# Substitutions in a minibinder against protein phosphatase 1 regulatory subunit 7

The target was protein phosphatase 1 regulatory subunit 7, a leucine-rich repeat protein, from the Leotiomyceta fungi. The sequence used may represent just one domain.

Target: MKNKEGWDGKMRMEPKAVITNPEALEDSDYSDPDAPTVEEIEADEDLLADEDVNAEDIDLVHCRISSISALKLERFPKLQRLCMRQNQISRINFPPNVAASLTELDLYDNLISHIKGLEEFHNLTSLDLSFNKIKHIKNISHLKKLTEIFFVQNKISRIEGLEELTGIKNLELGANKIRVRTI

Starting minibinder, 69 residues: MKIEAEKNEDGDITKVIIEMKVEDKELTIEIDVETGEQKVDAPPSSPSMKAKSFSVEDDEISFSVVIED

A model of the two together, with the target as the first chain:
């Protein structure tokens, strides 16, 4: 089984194969091909195996992804636009080279409740966090190049954390819990 | 960005005021809740600012803001 613990709440394709491999090659006494390390290979598929390492755009809509780190995105150093709509991501955790290269990140309809993990992003111009579980806008004040940010359908109750983002051209805050004080 | 509201005697929100800093300018939109009319107060040469998809329900507001040069 080459497995990989990598994916929490793993994304799965329709099974094609999968179960463990016999060849668990950690058999340490010698390389016995008959060692019964037949592992059922889990259906752990590299979603990006056929993707060009020079890709500037990657689209992973509706792929049941729960772990960004398991995608091994560091192998795409020219990546600029990444769409991961309709997945099961709860933690934003990107390799630093990709965080630095991304200009557009779409995480629409995921499971994010806390905005964390954006500290190494510097070139982001568009960020979609709509249809998540966010309650507090925070940890984005350094994203000085943002021109679009989307928070439709979250649980935000106060507008905060946006005062340093003076380049915003499109801000969406619909379907939240925003309440205002009377003046 | 700051957001404030006025209420009538029945506690209904009647006006929403959105303040936003764009580049080095302070822009304010006042939105009349009943009519949807928007009045923008901005320094000279400011970008155009508009609230879209505005609604108010049970003291909760929903909107987007678009800024055009």
């Amino acid at each position: 089984m080459k497995n990989k613990e990598g994916w929490d709440g793993k994304m799965r394709m329709e099974p094609k194969a999968v179960i463990t491999n016999p060849e668990a090659l950690e058999d340490s006494d010698y390389s016995d091909p008959d060692a019964p390390t037949v592992e059922e290979i889990e259906a752990d598929e590299d979603l990006l195996a056929d993707e060009d390492v020079n890709a500037e755009d990657i689209d992973l809509v509706h792929c049941r992804i729960s772990s960004i780190s398991a995608l091994k995105l560091e192998r795409f150093p020219k990546l600029q636009r990444l769409c991961m709509r309709q997945n099961q991501i709860s933690r934003i955790n990107f390799p630093p080279n990709v965080a630095a290269s991304l200009t557009e990140l779409d995480l629409y309809d995921n499971l994010i409740s806390h905005i964390k993990g954006l500290e190494e992003f510097h070139n982001l111009t568009s960020l979609d966090l709509s249809f998540n579980k966010i309650k507090h806008i925070k940890n984005i004040s350094h994203l000085k190049k943002l021109t679009e940010i989307f928070f439709v359908q979250n649980k935000i109750s106060r507008i905060e954390g946006l005062e340093e983002l003076t380049g915003i051209k499109n801000l969406e805050l619909g379907a939240n819990k925003i309440r205002v004080r009377t003046i | 960005m700051k957001i404030e509201a006025e209420k009538n005697e029945d506690g209904d929100i009647t006006k929403v005021i959105i303040e936003m800093k764009v580049e080095d300018k302070e822009l304010t939109i006042e939105i009349d809740v009943e009519t949807g009319e928007q009045k923008v107060d901005a320094p000279p040469s400011s970008p155009s600012m508009k609230a879209k998809s505005f609604s108010v329900e049970d003291d909760e507001i929903s909107f987007s803001v678009v800024i055009e040069d």

The site lay at the C-terminal end of the target sequence, on the short N170–E172 strand and surrounding loops. The binder's last strand ran alongside it, with its first two strands also making contact. No affinities were measured; every structure and outcome here is a prediction.

Each candidate was made from, and compared with, the best design so far, called the incumbent. All substitutions were in the binder.

## E6V

Binder E6, in the first strand, rested against target I183. With E6V, predicted affinity was preserved, and the incumbent stayed. Valine only grazed I183, suggesting that this contact contributed little.

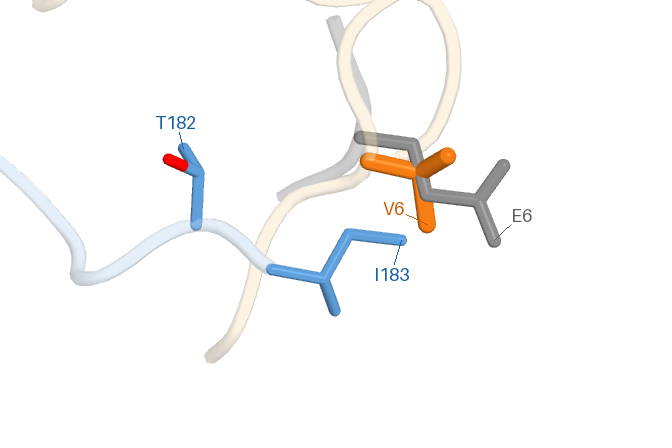
E6V near target T182 and I183, with the old side chain gray, the new one orange and target residues blue. Dashes in these pictures mark polar contacts in a single prediction; the description keeps to bonds found in a majority of the models.

## K21L/I67Y

Binder K21, in the second strand, touched target T166. Binder I67, in the last strand, lay against target K169 and hydrogen-bonded to it backbone to backbone. Edited by K21L/I67Y, the binder was predicted to bind far less strongly and was discarded. No reliable bound arrangement emerged. Tyrosine may have been too bulky, or leucine a poor replacement for lysine; their effects could not be separated.

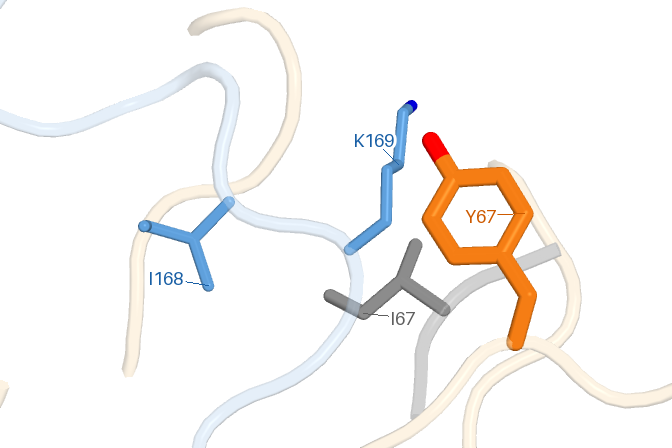
I67Y laid onto the earlier design's pose, beside target I168 and K169.

## E4D

Binder E4, in the first strand, also contacted target I183. E4D seemed to leave modelled affinity intact and was not adopted. The binder shifted position, but aspartate still reached I183, so the shorter acid apparently sufficed.

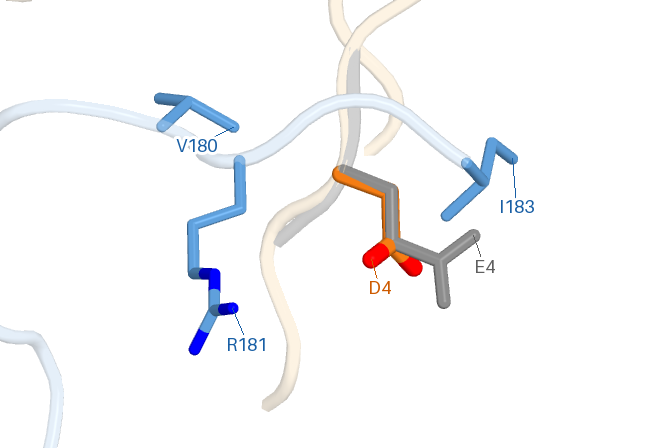
E4D near target V180, R181 and I183, with the old binder laid onto the new pose.

## E6I/S64M

Binder E6 touched target I183, while binder S64, midway along the last strand, sat against target E172. E6I/S64M was predicted to disfavor complex formation and was dropped. I6 made no consistent contact, M64 stayed against E172, and binder F63 lost its backbone hydrogen bond to target G174. The longer methionine may have disturbed the neighboring backbone pairing, though it was not tested alone.

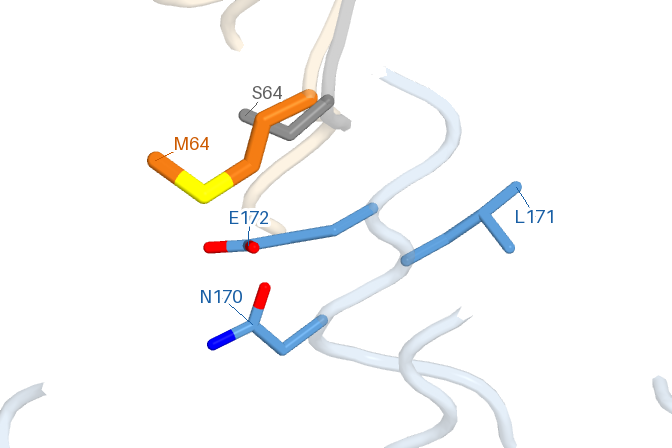
S64M beside target N170, L171 and E172.

## E6I/V22T

This candidate replaced binder E6, against target I183, and binder V22, a second-strand residue that skimmed target T166. For E6I/V22T, predicted binding moved in neither direction, so the incumbent held. I6 packed against I183, and T22 hydrogen-bonded to the T166 backbone. That bond may only have repaid the cost of shedding water. The apparent tolerance of E6I also cast more suspicion on S64M in the previous candidate.

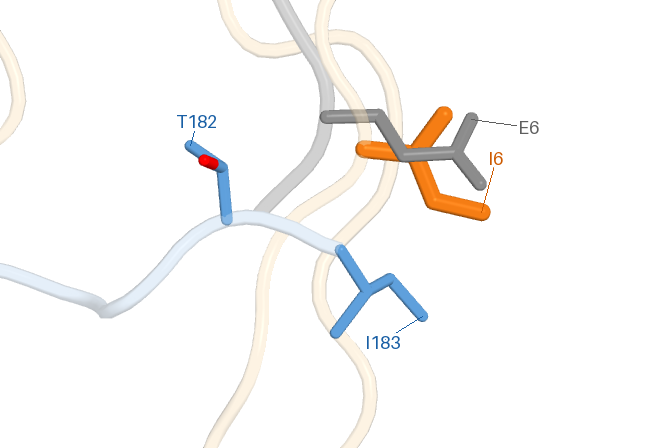
E6I near target T182 and I183.

## K7R

Binder K7, in the first strand, made only glancing contact with target T182. Where K7R was made, predicted affinity climbed, and this became the incumbent. Arginine brushed both V180 and T182, while binder A5 lost its backbone hydrogen bond to target R181. Arginine offers more hydrogen-bond donors than lysine, but these contacts did not explain the gain.

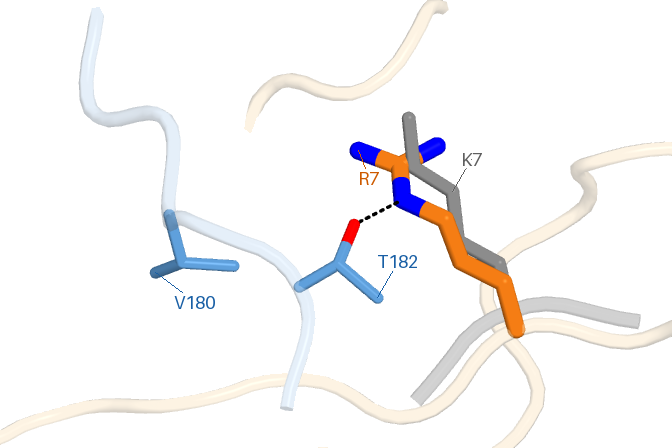
K7R near target V180 and T182.

## S62N

Binder S62, in the last strand, lay against target G174 and hydrogen-bonded to the backbone of target A175. Carrying S62N, the binder was expected to bind about as strongly, and serine was retained. Asparagine kept both interactions, suggesting that either small polar side chain could serve this loop.

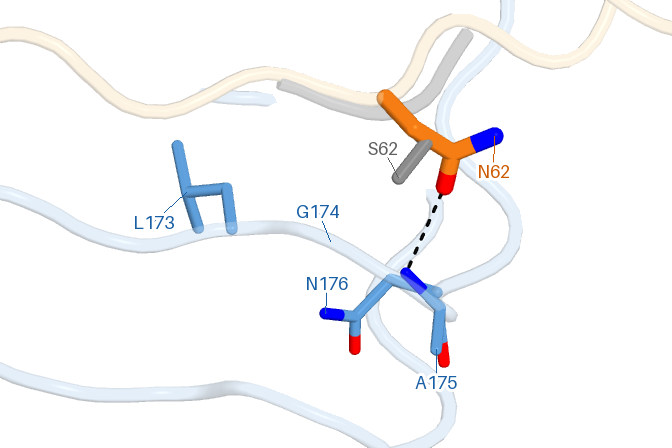
S62N beside target L173, G174, A175 and N176.

## M1Y

Binder M1, at the N-terminus, nestled against target I159 and L171. M1Y seemed to diminish predicted affinity severely and was rejected. The model could no longer place the binder with confidence. Flexible methionine probably fitted this hydrophobic patch in a way that a rigid ring with a polar hydroxyl could not.

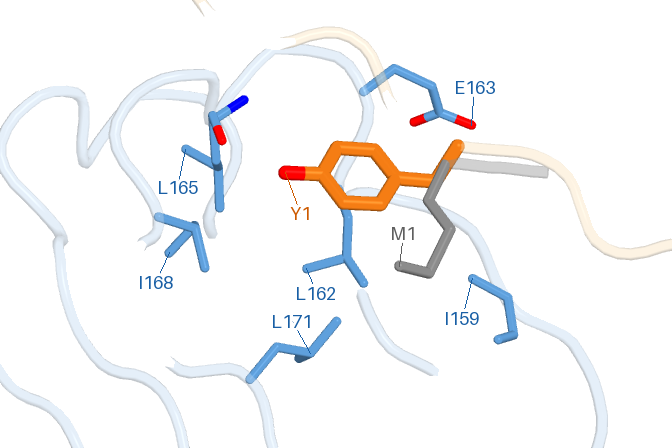
M1Y laid onto the earlier design's pose, among target I159, L162, E163, L165, I168 and L171.

## E4G/R7T

In the incumbent, binder E4 grazed target V180 and I183, and binder R7 grazed target V180 and T182. E4G/R7T was predicted to strongly disfavor complex formation and was not kept.

G4 remained close to V180 and I183, T7 just reached target R181, and the binder shifted. Binder D59 gained a backbone hydrogen bond to V180, and binder I61 gained packing on target I178, evidently without compensating. Glycine may have loosened the first strand, losing arginine may have hurt, or both.

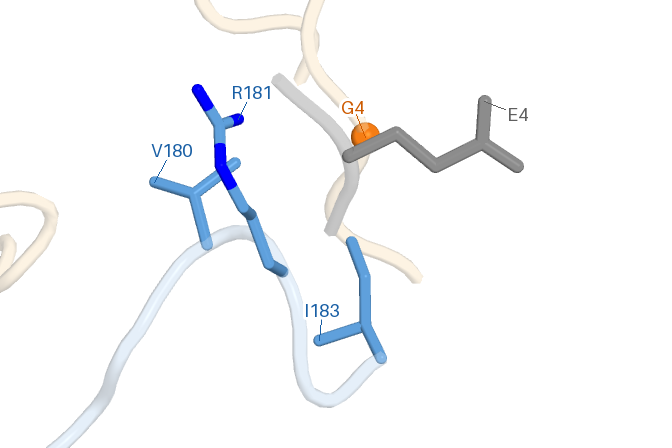
E4G near target V180, R181 and I183.

## S53N/S64N

Binder S53 sat in a loop without lasting target contact, and binder S64 touched target E172. Predicted binding moved upward with S53N/S64N, which became the incumbent. N53 still had no stable partner, whereas N64 kept the E172 contact and hydrogen-bonded to the backbone of target L173 and G174. An amide suits exposed backbone, making N64 a plausible contributor, but neither substitution was isolated.

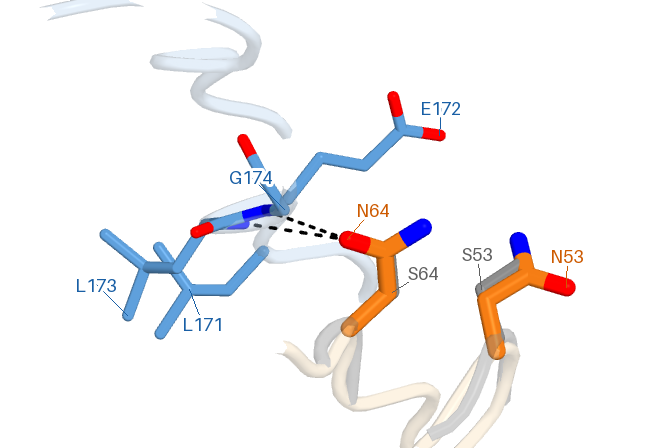
S64N and S53N, with target L171, E172, L173 and G174.

## I61V/I67V

Both isoleucines belonged to the binder's last strand. I61 paired with the backbone of target I178 and packed on V180; I67 paired with and packed on target K169. With I61V/I67V, predicted affinity slipped, so both isoleucines stayed. All those contacts survived and did not account for the decline. Losing a carbon from each side chain may have loosened packing at either position.

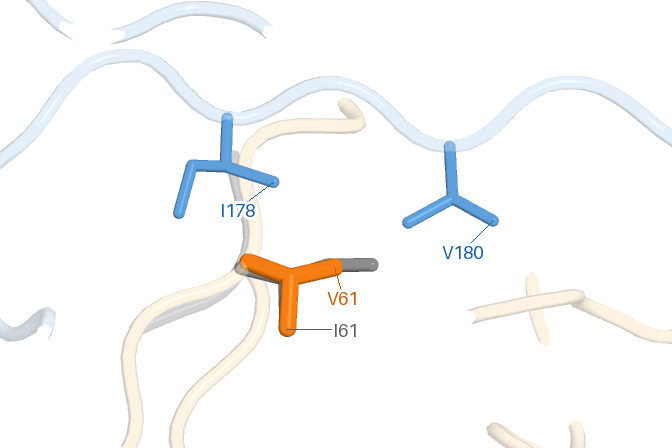
I61V beside target I178 and V180.

## N64G/V65I

Binder N64 touched target E172 and hydrogen-bonded to the L173 and G174 backbone, while binder V65 paired with the backbone of target L171. Edited by N64G/V65I, the binder was predicted to bind more strongly and took over as incumbent.

G64 gave up those hydrogen bonds and only skimmed L171 through L173. I65 kept its backbone pairing and added packing against L171. Binder K52, in the fifth strand, now hydrogen-bonded to target N170 and lay against E172 in a salt bridge. Glycine may have made room for that lysine while isoleucine improved hydrophobic contact, though the credit could not be divided.

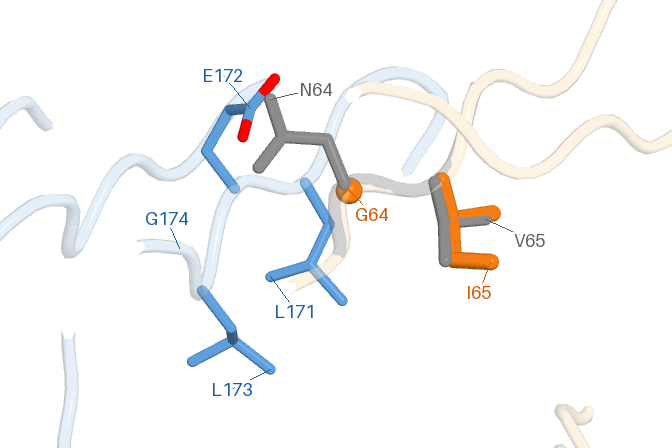
N64G and V65I beside target L171, E172, L173 and G174.

## I67L

Binder I67 still had its backbone bond and side-chain contact with target K169. I67L seemed to diminish modelled affinity sharply and was rejected. Leucine kept both interactions, but binder M20 lost contact with target I168, and binder I65 with target L171. Moving the side-chain branch apparently disturbed nearby packing. A need for isoleucine's particular shape would also fit the earlier tyrosine and valine candidates.

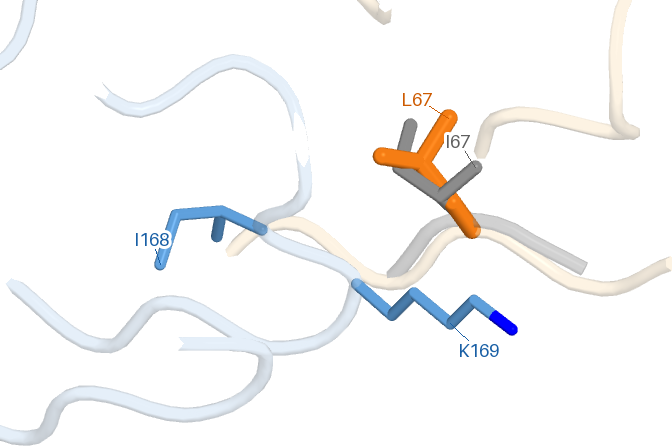
I67L beside target I168 and K169.

## E60K/G64K

Binder E60, in the last strand, lay against target K177 and R179, forming a salt bridge with R179. Binder G64 lightly touched target L171 through L173. E60K/G64K was predicted to disfavor complex formation, and the incumbent remained.

K60 still touched both basic residues but put positive charge beside R179. K64 packed on E172, while binder K52 lost its interactions with N170 and E172. Charge repulsion and displacement of K52 were both plausible causes.

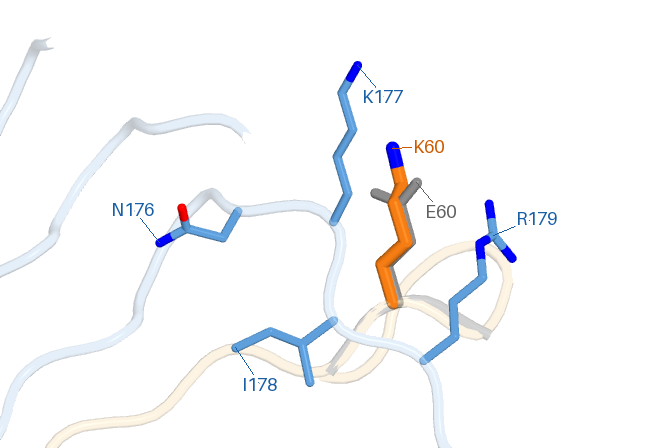
E60K beside target N176, K177, I178 and R179.

## A5I

Binder A5, in the first strand, packed against target V180. Predicted binding moved downward with A5I, so alanine stayed. Isoleucine touched T182 as well as V180, so lost contact was not the explanation. The larger side chain may have crowded this spot.

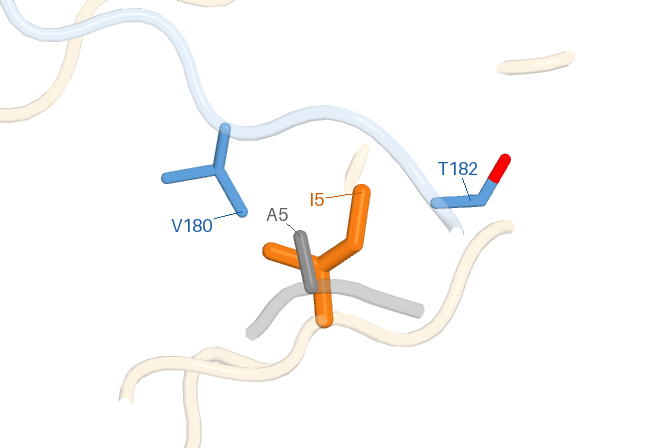
A5I beside target V180 and T182.

## The resulting design

The best design overall carried K7R/S53N/S64G/V65I relative to the start. Its predicted binding was far better, with a confidently modelled interface. In that model, binder R7 hydrogen-bonded to the backbone of target V180, and binder N53 to target E172.

Final sequence: MKIEAERNEDGDITKVIIEMKVEDKELTIEIDVETGEQKVDAPPSSPSMKAKNFSVEDDEISFGIVIED

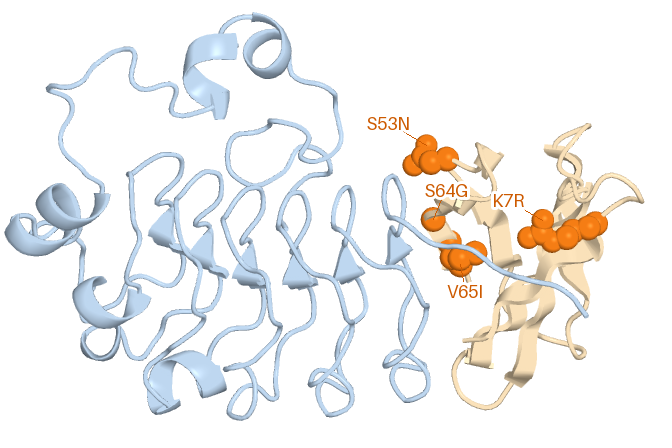
The whole final complex, with the target pale blue, the binder pale orange and side chains differing from the start as orange spheres.

## What this target wants

The predictions favored a binder strand whose I61, F63, I65 and I67 paired with target backbone between K169 and I178. Hydrophobic side chains covered the nonpolar surface: binder M1, I3, F63 and I65 around target I159 and L171, M20 on I168, and I3, A5 and I61 on V180.

Complementary charges flanked that packing, with binder E60 facing target R179, D69 facing K169, and K52 facing E172. The predictions also favored arginine over lysine at binder position 7 and glycine at 64 together with isoleucine at 65. Serine or asparagine served at 62, and positions 4 and 6 tolerated some change.

The clearest substitutions to avoid were M1Y, I67L and A5I. With less certainty, because they came from paired substitutions, the predictions also argued against long side chains at 64, positive charge at 60, trimming both I61 and I67, and the K21L/I67Y and E4G/R7T combinations.